Interviewer: The target is UPF0122 protein BcerKBAB4_3669 from Bacillus mycoides, and the binder is a 72-residue minibinder. The site is awkward because greasy and aromatic side chains lie among lysines, arginines and acids. A binder has to cover the first group without stranding the charges of the second. Here are the two chains.

Target sequence: MLEKTTRMNYLFDFYQSLLTQKQRSYMSLYYLDDLSLGEIAEEFDVSRQAVYDNIKRTEAMLEEYEDKLVLLQKFQERQRLVAKLKQLLSEEEHVNEEMKQVVEAIEKLD

Starting binder: SPSDSPYSVAAGLGKGPVENILLVYQNIREAEAAGDELPEDLKDSKDKIVAYLKENVKDSPEKQARFDEIEQ

The two are predicted to dock like this:
């Protein structure tokens, strides 16, 4: 389970190429640089409410993109399967070095 | 390059169900109508989406109609 902020960071990282410049700027400042809504509003000379509304719409769009394209879920499932495979290999008495190297190579592709 | 990742938007745009790609396209068109600036990589994504949709809605009158509606 991911915390909301951590989830939004992942979704932004995966989907920011589907966002407008303003959406990217607000999300980056808010989630990555930890600026407050008031600080962002001052930076762009807009109301706090306008920044809040944009961020909330962008959050909803990121969730919608994940619902349809599933990039984060696929990434997490692959990570889970690799971890499970590593666990199973650690339980085997005679795991050769090549098997370990293949699993590690798969993990590093991410 | 982020566009080369198997977890990138570019990798997902050419392979998904047409219905899901139509949704993505609709969101981009709504942003354009609102006057938002579209960065270059978003413009590139839009072009790939349009090319994909043109080839993949032909066999469904319903999907073709939805694509045409979004184009307007």
């Amino acid at each position: 389970m991911l915390e909301k902020t951590t989830r939004m960071n992942y979704l932004f990282d995966f989907y920011q190429s589907l966002l407008t410049q303003k959406q990217r700027s607000y999300m980056s400042l808010y989630y990555l640089d930890d600026l407050s809504l008031g600080e962002i509003a001052e930076e762009f000379d807009v109301s706090r409410q306008a920044v809040y509304d944009n961020i909330k719409r962008t959050e909803a769009m990121l969730e919608e993109y994940e619902d349809k394209l599933v990039l984060l879920q696929k990434f997490q499932e692959r990570q889970r399967l690799v971890a499970k495979l590593k666990q199973l290999l650690s339980e085997e008495e005679h795991v050769n070095e090549e098997m370990k190297q293949v699993v590690e190579a798969i993990e590093k592709l991410d | 390059s982020p566009s080369d990742s198997p977890y990138s938007v570019a990798a997902g745009l050419g392979k998904g169900p047409v219905e899901n790609i139509l949704l993505v396209y609709q969101n981009i068109r709504e942003a354009e109508a609102a006057g938002d600036e579209l960065p270059e990589d978003l413009k590139d994504s839009k072009d790939k989406i349009v090319a994909y949709l043109k080839e993949n809605v032909k066999d469904s009158p319903e999907k073709q109609a939805r694509f045409d509606e979004i184009e307007q």

How does the starting design meet that surface?

Designer: Mostly through helix 2 and the loop that follows it. On the binder, Val24 lies against the target's Leu18 and Tyr65, Leu23 against Glu64 and Lys68, and Pro39 against Thr20, Gln21 and Arg24. At the start of helix 3, binder Asp41 forms a salt bridge with target Arg24. None of these binders has been made or assayed; the structures and the effects on binding are all computed predictions.

Interviewer: Take Asp41 first. What does D41Y do?

Designer: It is predicted to diminish binding severely, so the starting design remains the incumbent. Asp41 touches target Ser17 and pairs with Arg24. With Tyr41 the model settles on no reliable pose. The likely reason is the missing negative charge opposite Arg24.

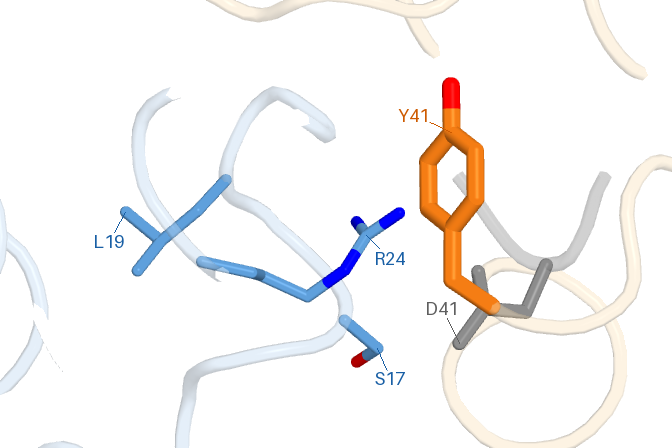
Close-up of D41Y near target Ser17, Leu19 and Arg24, with the old side chain gray, the new one orange and the target blue. Dashes in these pictures mark polar contacts in a single prediction; a bond that most other predictions lack is treated as absent in the text.

Interviewer: And L23Q, in the middle of helix 2?

Designer: A large predicted loss; the incumbent stays. Leu23 rests on target Glu64 and Lys68, and the Gln23 variant has no dependable pose. Those contacts alone don't explain so big a drop.

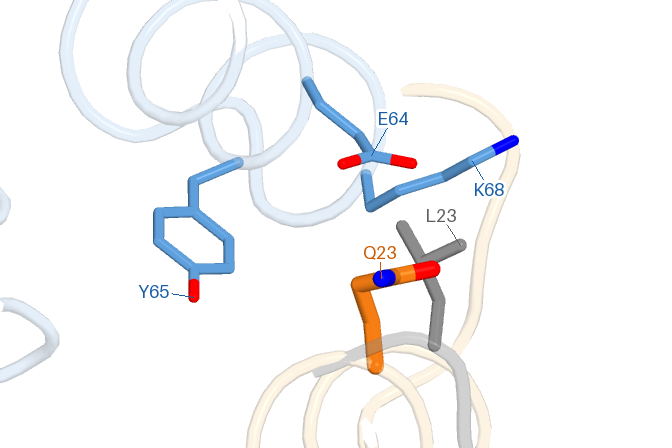
L23Q laid onto the earlier design's pose, with target Glu64, Tyr65 and Lys68.

Interviewer: Next is a double substitution, N27Y/D41F, on helices 2 and 3.

Designer: This variant scores far below the incumbent, which is kept. Asn27 touches Met61 and Tyr65 on the target and hydrogen-bonds to Glu64, while Asp41 holds Arg24. Neither new side chain is placed with confidence. Phe41 again removes the acid, which may contribute, but the pair can't be separated.

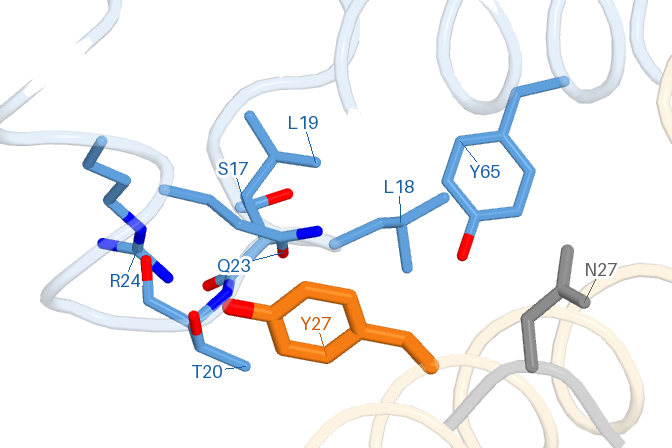
N27Y, from the N27Y/D41F variant, laid onto the earlier pose, with target Ser17, Leu18, Leu19, Thr20, Gln23, Arg24 and Tyr65.

Interviewer: What about the largest aromatic at that position, D41W?

Designer: Predicted affinity decreases sharply, and the incumbent is unchanged. The salt bridge to target Arg24 has no replacement, and no trustworthy pose emerges. Trp41 is uncharged, so the same inference holds: Arg24 seems to need an acid opposite it.

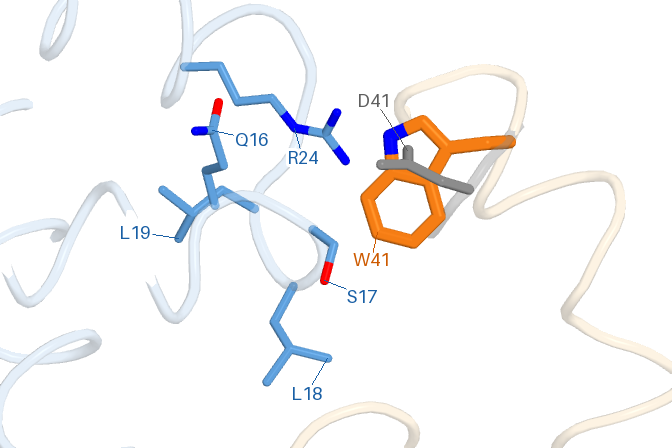
D41W laid onto the earlier pose, with target Gln16, Ser17, Leu18, Leu19 and Arg24.

Interviewer: D41N keeps nearly the same size and drops the charge. How does it fare?

Designer: Also far below the incumbent in predicted binding, so Asp41 stays. Asn41 is close to Asp in shape, yet the pose is lost here too. That makes charge, rather than bulk, the likelier explanation.

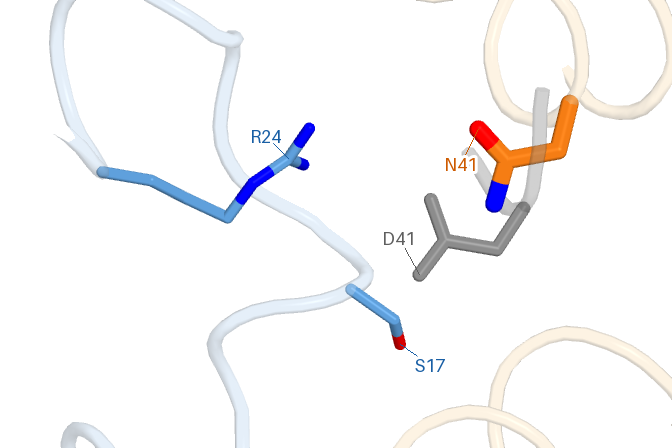
Close-up of D41N beside target Ser17 and Arg24.

Interviewer: One residue along helix 3, what does L42I do?

Designer: It brings a predicted loss, plain but less severe than the others so far, and isn't carried forward. Leu42 sits against target Leu18; Ile42 has no reliable placement. Both are greasy and equal in size, so the different branching may be what matters.

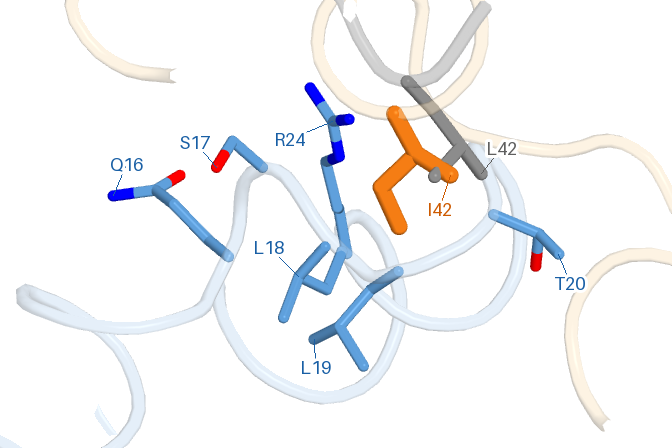
L42I laid onto the earlier pose, with target Gln16, Ser17, Leu18, Leu19, Thr20 and Arg24.

Interviewer: In the loop before helix 3, L38E puts an acid near target Thr20. Does it help?

Designer: No, binding is predicted to fall steeply, and the incumbent holds. Leu38 makes only slight contact with Thr20, so little direct contact is at stake, yet the pose becomes unreliable. A charge may simply be unwelcome where a greasy residue sat.

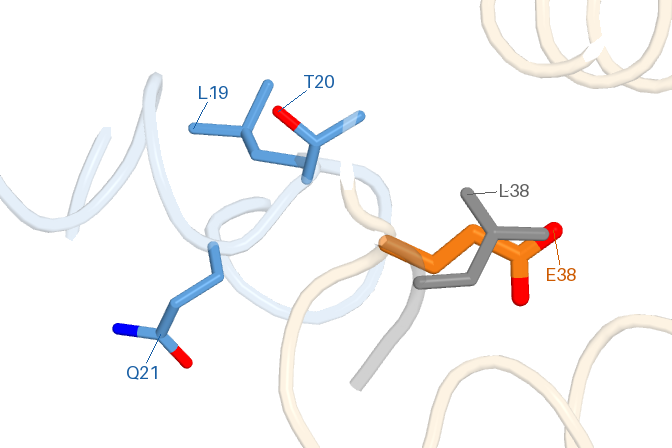
L38E laid onto the earlier pose, with target Leu19, Thr20 and Gln21.

Interviewer: Back to helix 2, with L23S. What happens?

Designer: It is predicted to boost binding, and it becomes the new incumbent. Ser23 keeps contact with target Lys68 but gives up Glu64. Elsewhere, the side chain of binder Ser45 gains a hydrogen bond to the backbone of target Ser17. Gln23 is polar too and fares badly, so the small size of serine is the likelier advantage.

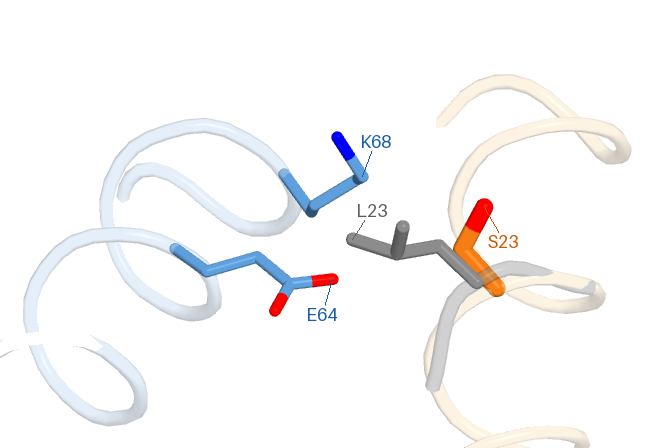
Close-up of L23S beside target Glu64 and Lys68.

Interviewer: Its neighbor Val24 faces target Leu18 and Tyr65. What does V24F do there?

Designer: It scores far below the incumbent, so Val24 and Ser23 both stay. Phe24 is greasy as well, but the model can't place it with confidence. Its extra bulk probably doesn't fit the space that valine fills.

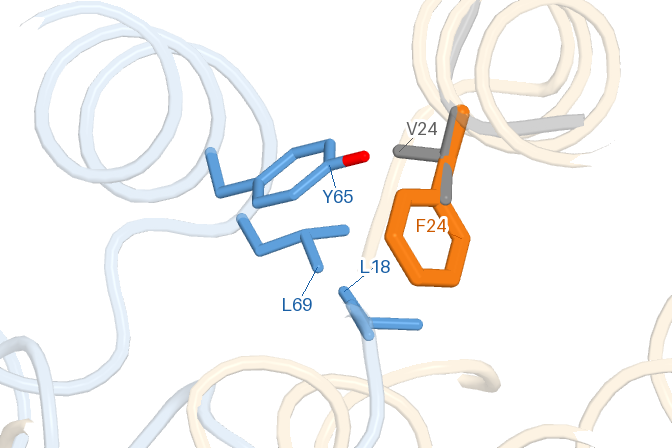
V24F laid onto the earlier pose, with target Leu18, Tyr65 and Leu69.

Interviewer: Then G12L/I21A, which adds bulk on helix 1 and trims it on helix 2?

Designer: A predicted gain, and both substitutions are carried forward. Gly12 and Ile21 hardly meet the target. Leu12 now rests on target Leu71, while Ala21 has no lasting contact. Nearby, binder Leu13 reaches Leu69, and Asp36 forms a salt bridge with Lys22. In exchange, Pro2 and Tyr7 let go of Phe14, and Tyr7 also leaves Phe75. The added greasy contact may help, but the two changes aren't tested apart.

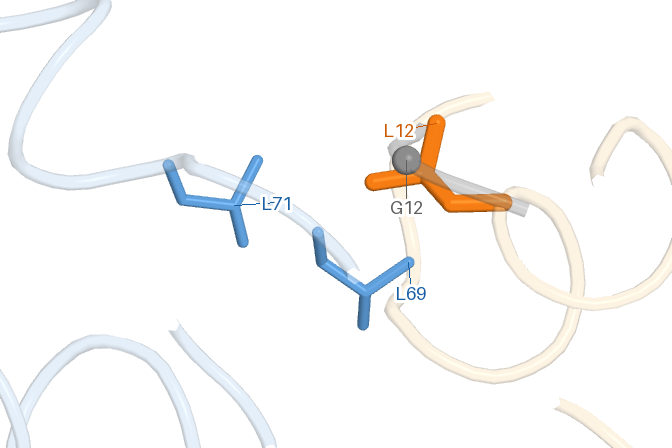
Close-up of G12L, from the G12L/I21A variant, beside target Leu69 and Leu71.

Interviewer: How does N27Q/E30R, both on helix 2, compare?

Designer: Predicted affinity drops heavily, and the incumbent is kept. Asn27 touches target Met61 and hydrogen-bonds to Glu64 and Tyr65; Glu30 has no lasting contact. Neither replacement settles into a believable pose. Gln27 is longer and Arg30 reverses a charge, but the result doesn't say which one hurts.

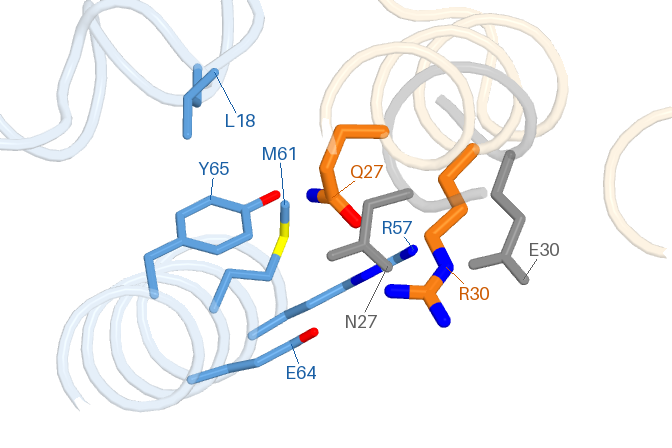
N27Q/E30R laid onto the earlier pose, with target Leu18, Arg57, Met61, Glu64 and Tyr65.

Interviewer: L12A/V24G trims two greasy side chains. What is the effect?

Designer: A severe predicted loss, so Leu12 and Val24 remain. Leu12 sits on target Leu71, and Val24 on Leu18 and Tyr65. The variant has no dependable pose. Less greasy surface is a plausible cause, though the blame can't be divided between the two.

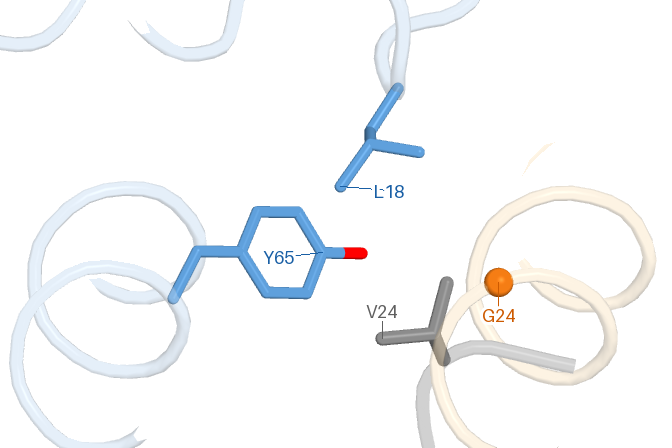
V24G, from the L12A/V24G variant, laid onto the earlier pose, with target Leu18 and Tyr65.

Interviewer: At the start of helix 2, N20V gives up a polar side chain beside target Lys68. Good or bad?

Designer: Good, by prediction: the variant scores above the incumbent and replaces it. Asn20 touches only Lys68, whereas Val20 reaches Tyr65, Lys68 and Leu69. The whole pose shifts. Tyr7 moves onto Leu71 and its backbone hydrogen-bonds to Ser17, while Leu12 and Leu13 lose their leucine contacts. A greasy side chain probably suits Tyr65 and Leu69 better than an amide does.

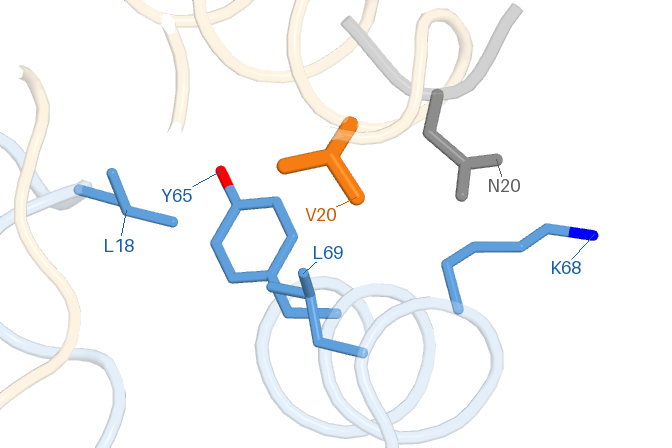
Close-up of N20V beside target Leu18, Tyr65, Lys68 and Leu69.

Interviewer: What does A31G/V50L do?

Designer: It is predicted to weaken binding greatly, and the incumbent stands. Ala31 rests on target Thr20, but Gly31 scarcely meets it. Residue 50 has no lasting target contact before or after. Asp36 trades its salt bridge with Lys22 for hydrogen bonds, Val20 leaves Tyr65, and Glu37 leaves Gln21. Losing alanine's small side chain may loosen this region, but the variant joins two changes.

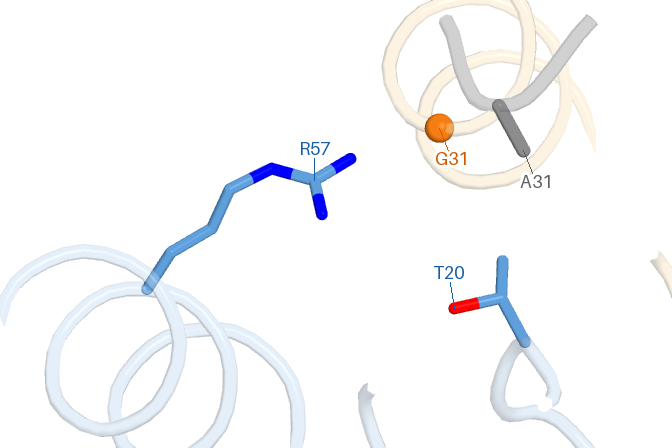
Close-up of A31G, from the A31G/V50L variant, beside target Thr20 and Arg57.

Interviewer: And V9G/D36F, on helix 1 and in the loop after helix 2?

Designer: Far below the incumbent in predicted binding, so neither is adopted. Val9 only grazes target Ser17 and Leu18, while Asp36 pairs with Lys22. No reliable pose survives. Phe36 can't offer Lys22 a negative charge, which may matter, though V9G could contribute.

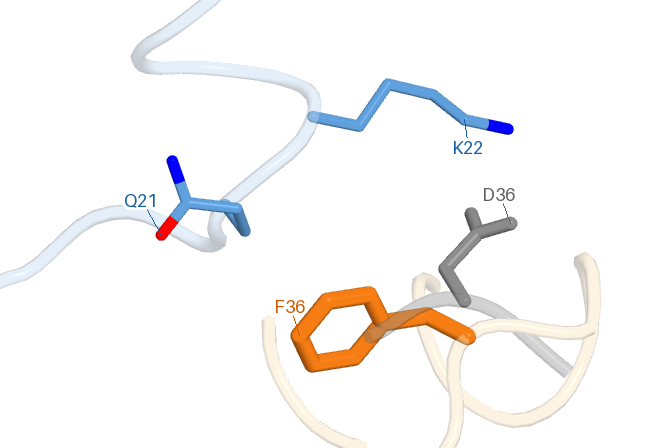
D36F, from the V9G/D36F variant, laid onto the earlier pose, with target Gln21 and Lys22.

Interviewer: P6R/A31H returns to position 31 with a larger side chain. Does that work?

Designer: Not according to the predictions, which show a large loss; the incumbent remains. His31 actually touches more, adding target Gln23 to Thr20. Arg6 loses the faint contact Pro6 has with Asp13 and Phe14. Meanwhile Asp36 gives up its salt bridge with Lys22, and Glu37 its contact with Gln21. Histidine's size may disturb that loop, but P6R isn't ruled out as the cause.

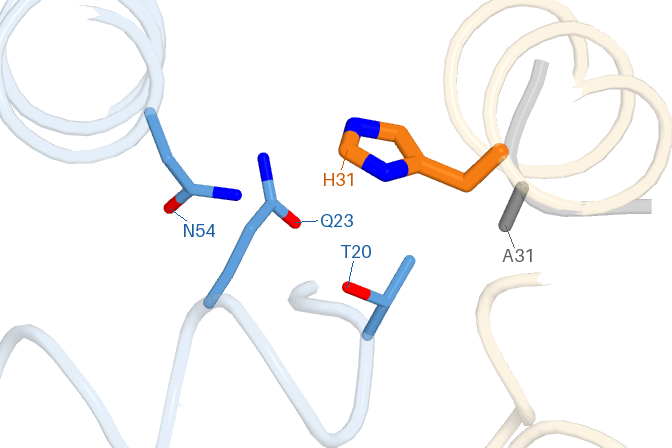
Close-up of A31H, from the P6R/A31H variant, beside target Thr20, Gln23 and Asn54.

Interviewer: V20E places an acid near target Lys68. Is that an improvement?

Designer: No, it is predicted to diminish binding strongly, and Val20 stays. Glu20 still touches Lys68 but loses Tyr65 and Leu69. The pose shifts: Leu12 and Leu13 regain Leu71 and Leu69, while Tyr7 gives up Leu71 and its backbone bond to Ser17. Greasy contact here seems to outweigh an acid's attraction to lysine.

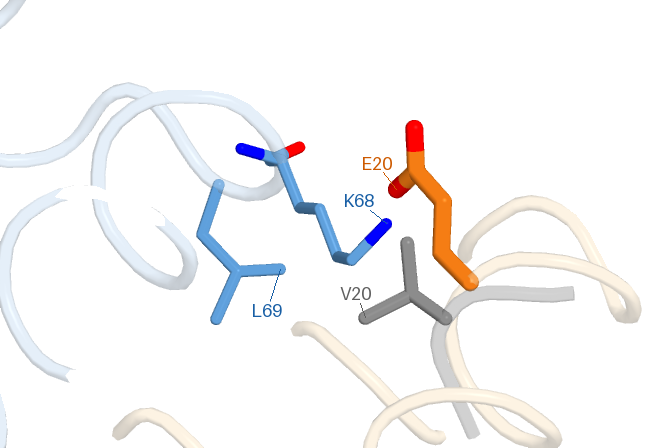
Close-up of V20E beside target Lys68 and Leu69, with the old binder laid onto the new pose.

Interviewer: Which design stands at the end, and what does it carry?

Designer: The one with L23S, G12L/I21A and N20V. It scores far above the starting design in predicted binding, with a confidently modelled interface.

Final binder: SPSDSPYSVAALLGKGPVEVALSVYQNIREAEAAGDELPEDLKDSKDKIVAYLKENVKDSPEKQARFDEIEQ

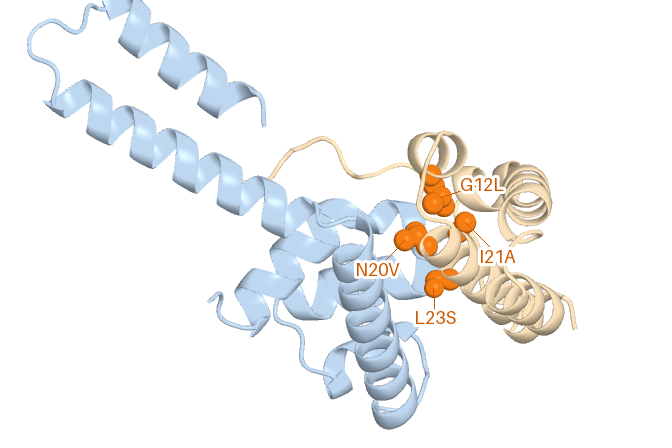
The whole final complex, with the target pale blue, the binder pale orange and the side chains that differ from the start shown as orange spheres.

Interviewer: So what does this target want from a binder?

Designer: The predictions favor a greasy core edged with well-placed acids. At position 20, valine is preferred over both asparagine and glutamate, facing Tyr65 and Leu69. Position 24 also favors valine: phenylalanine fails alone, and glycine fails alongside L12A. Position 23 favors small serine over leucine or glutamine. Leucine is preferred at 42 over isoleucine, and at 38 over glutamate.

Aspartate at 41, opposite Arg24, is the clearest charge requirement, since Asn, Tyr and Trp each fail there alone. Asp36 opposite Lys22 looks similar, but its only replacement comes with V9G. The final model also pairs Glu19 with Lys68 and Glu30 with Arg57.

Some lessons stay tentative. Ala31 and Asn27 are best left alone, though every change there is paired with another. G12L/I21A helps as a pair, and Leu12 loses its direct contact in the final pose. What to avoid is clearer: neutralizing Asp41, overfilling position 24, or putting a charge at 20 or 38.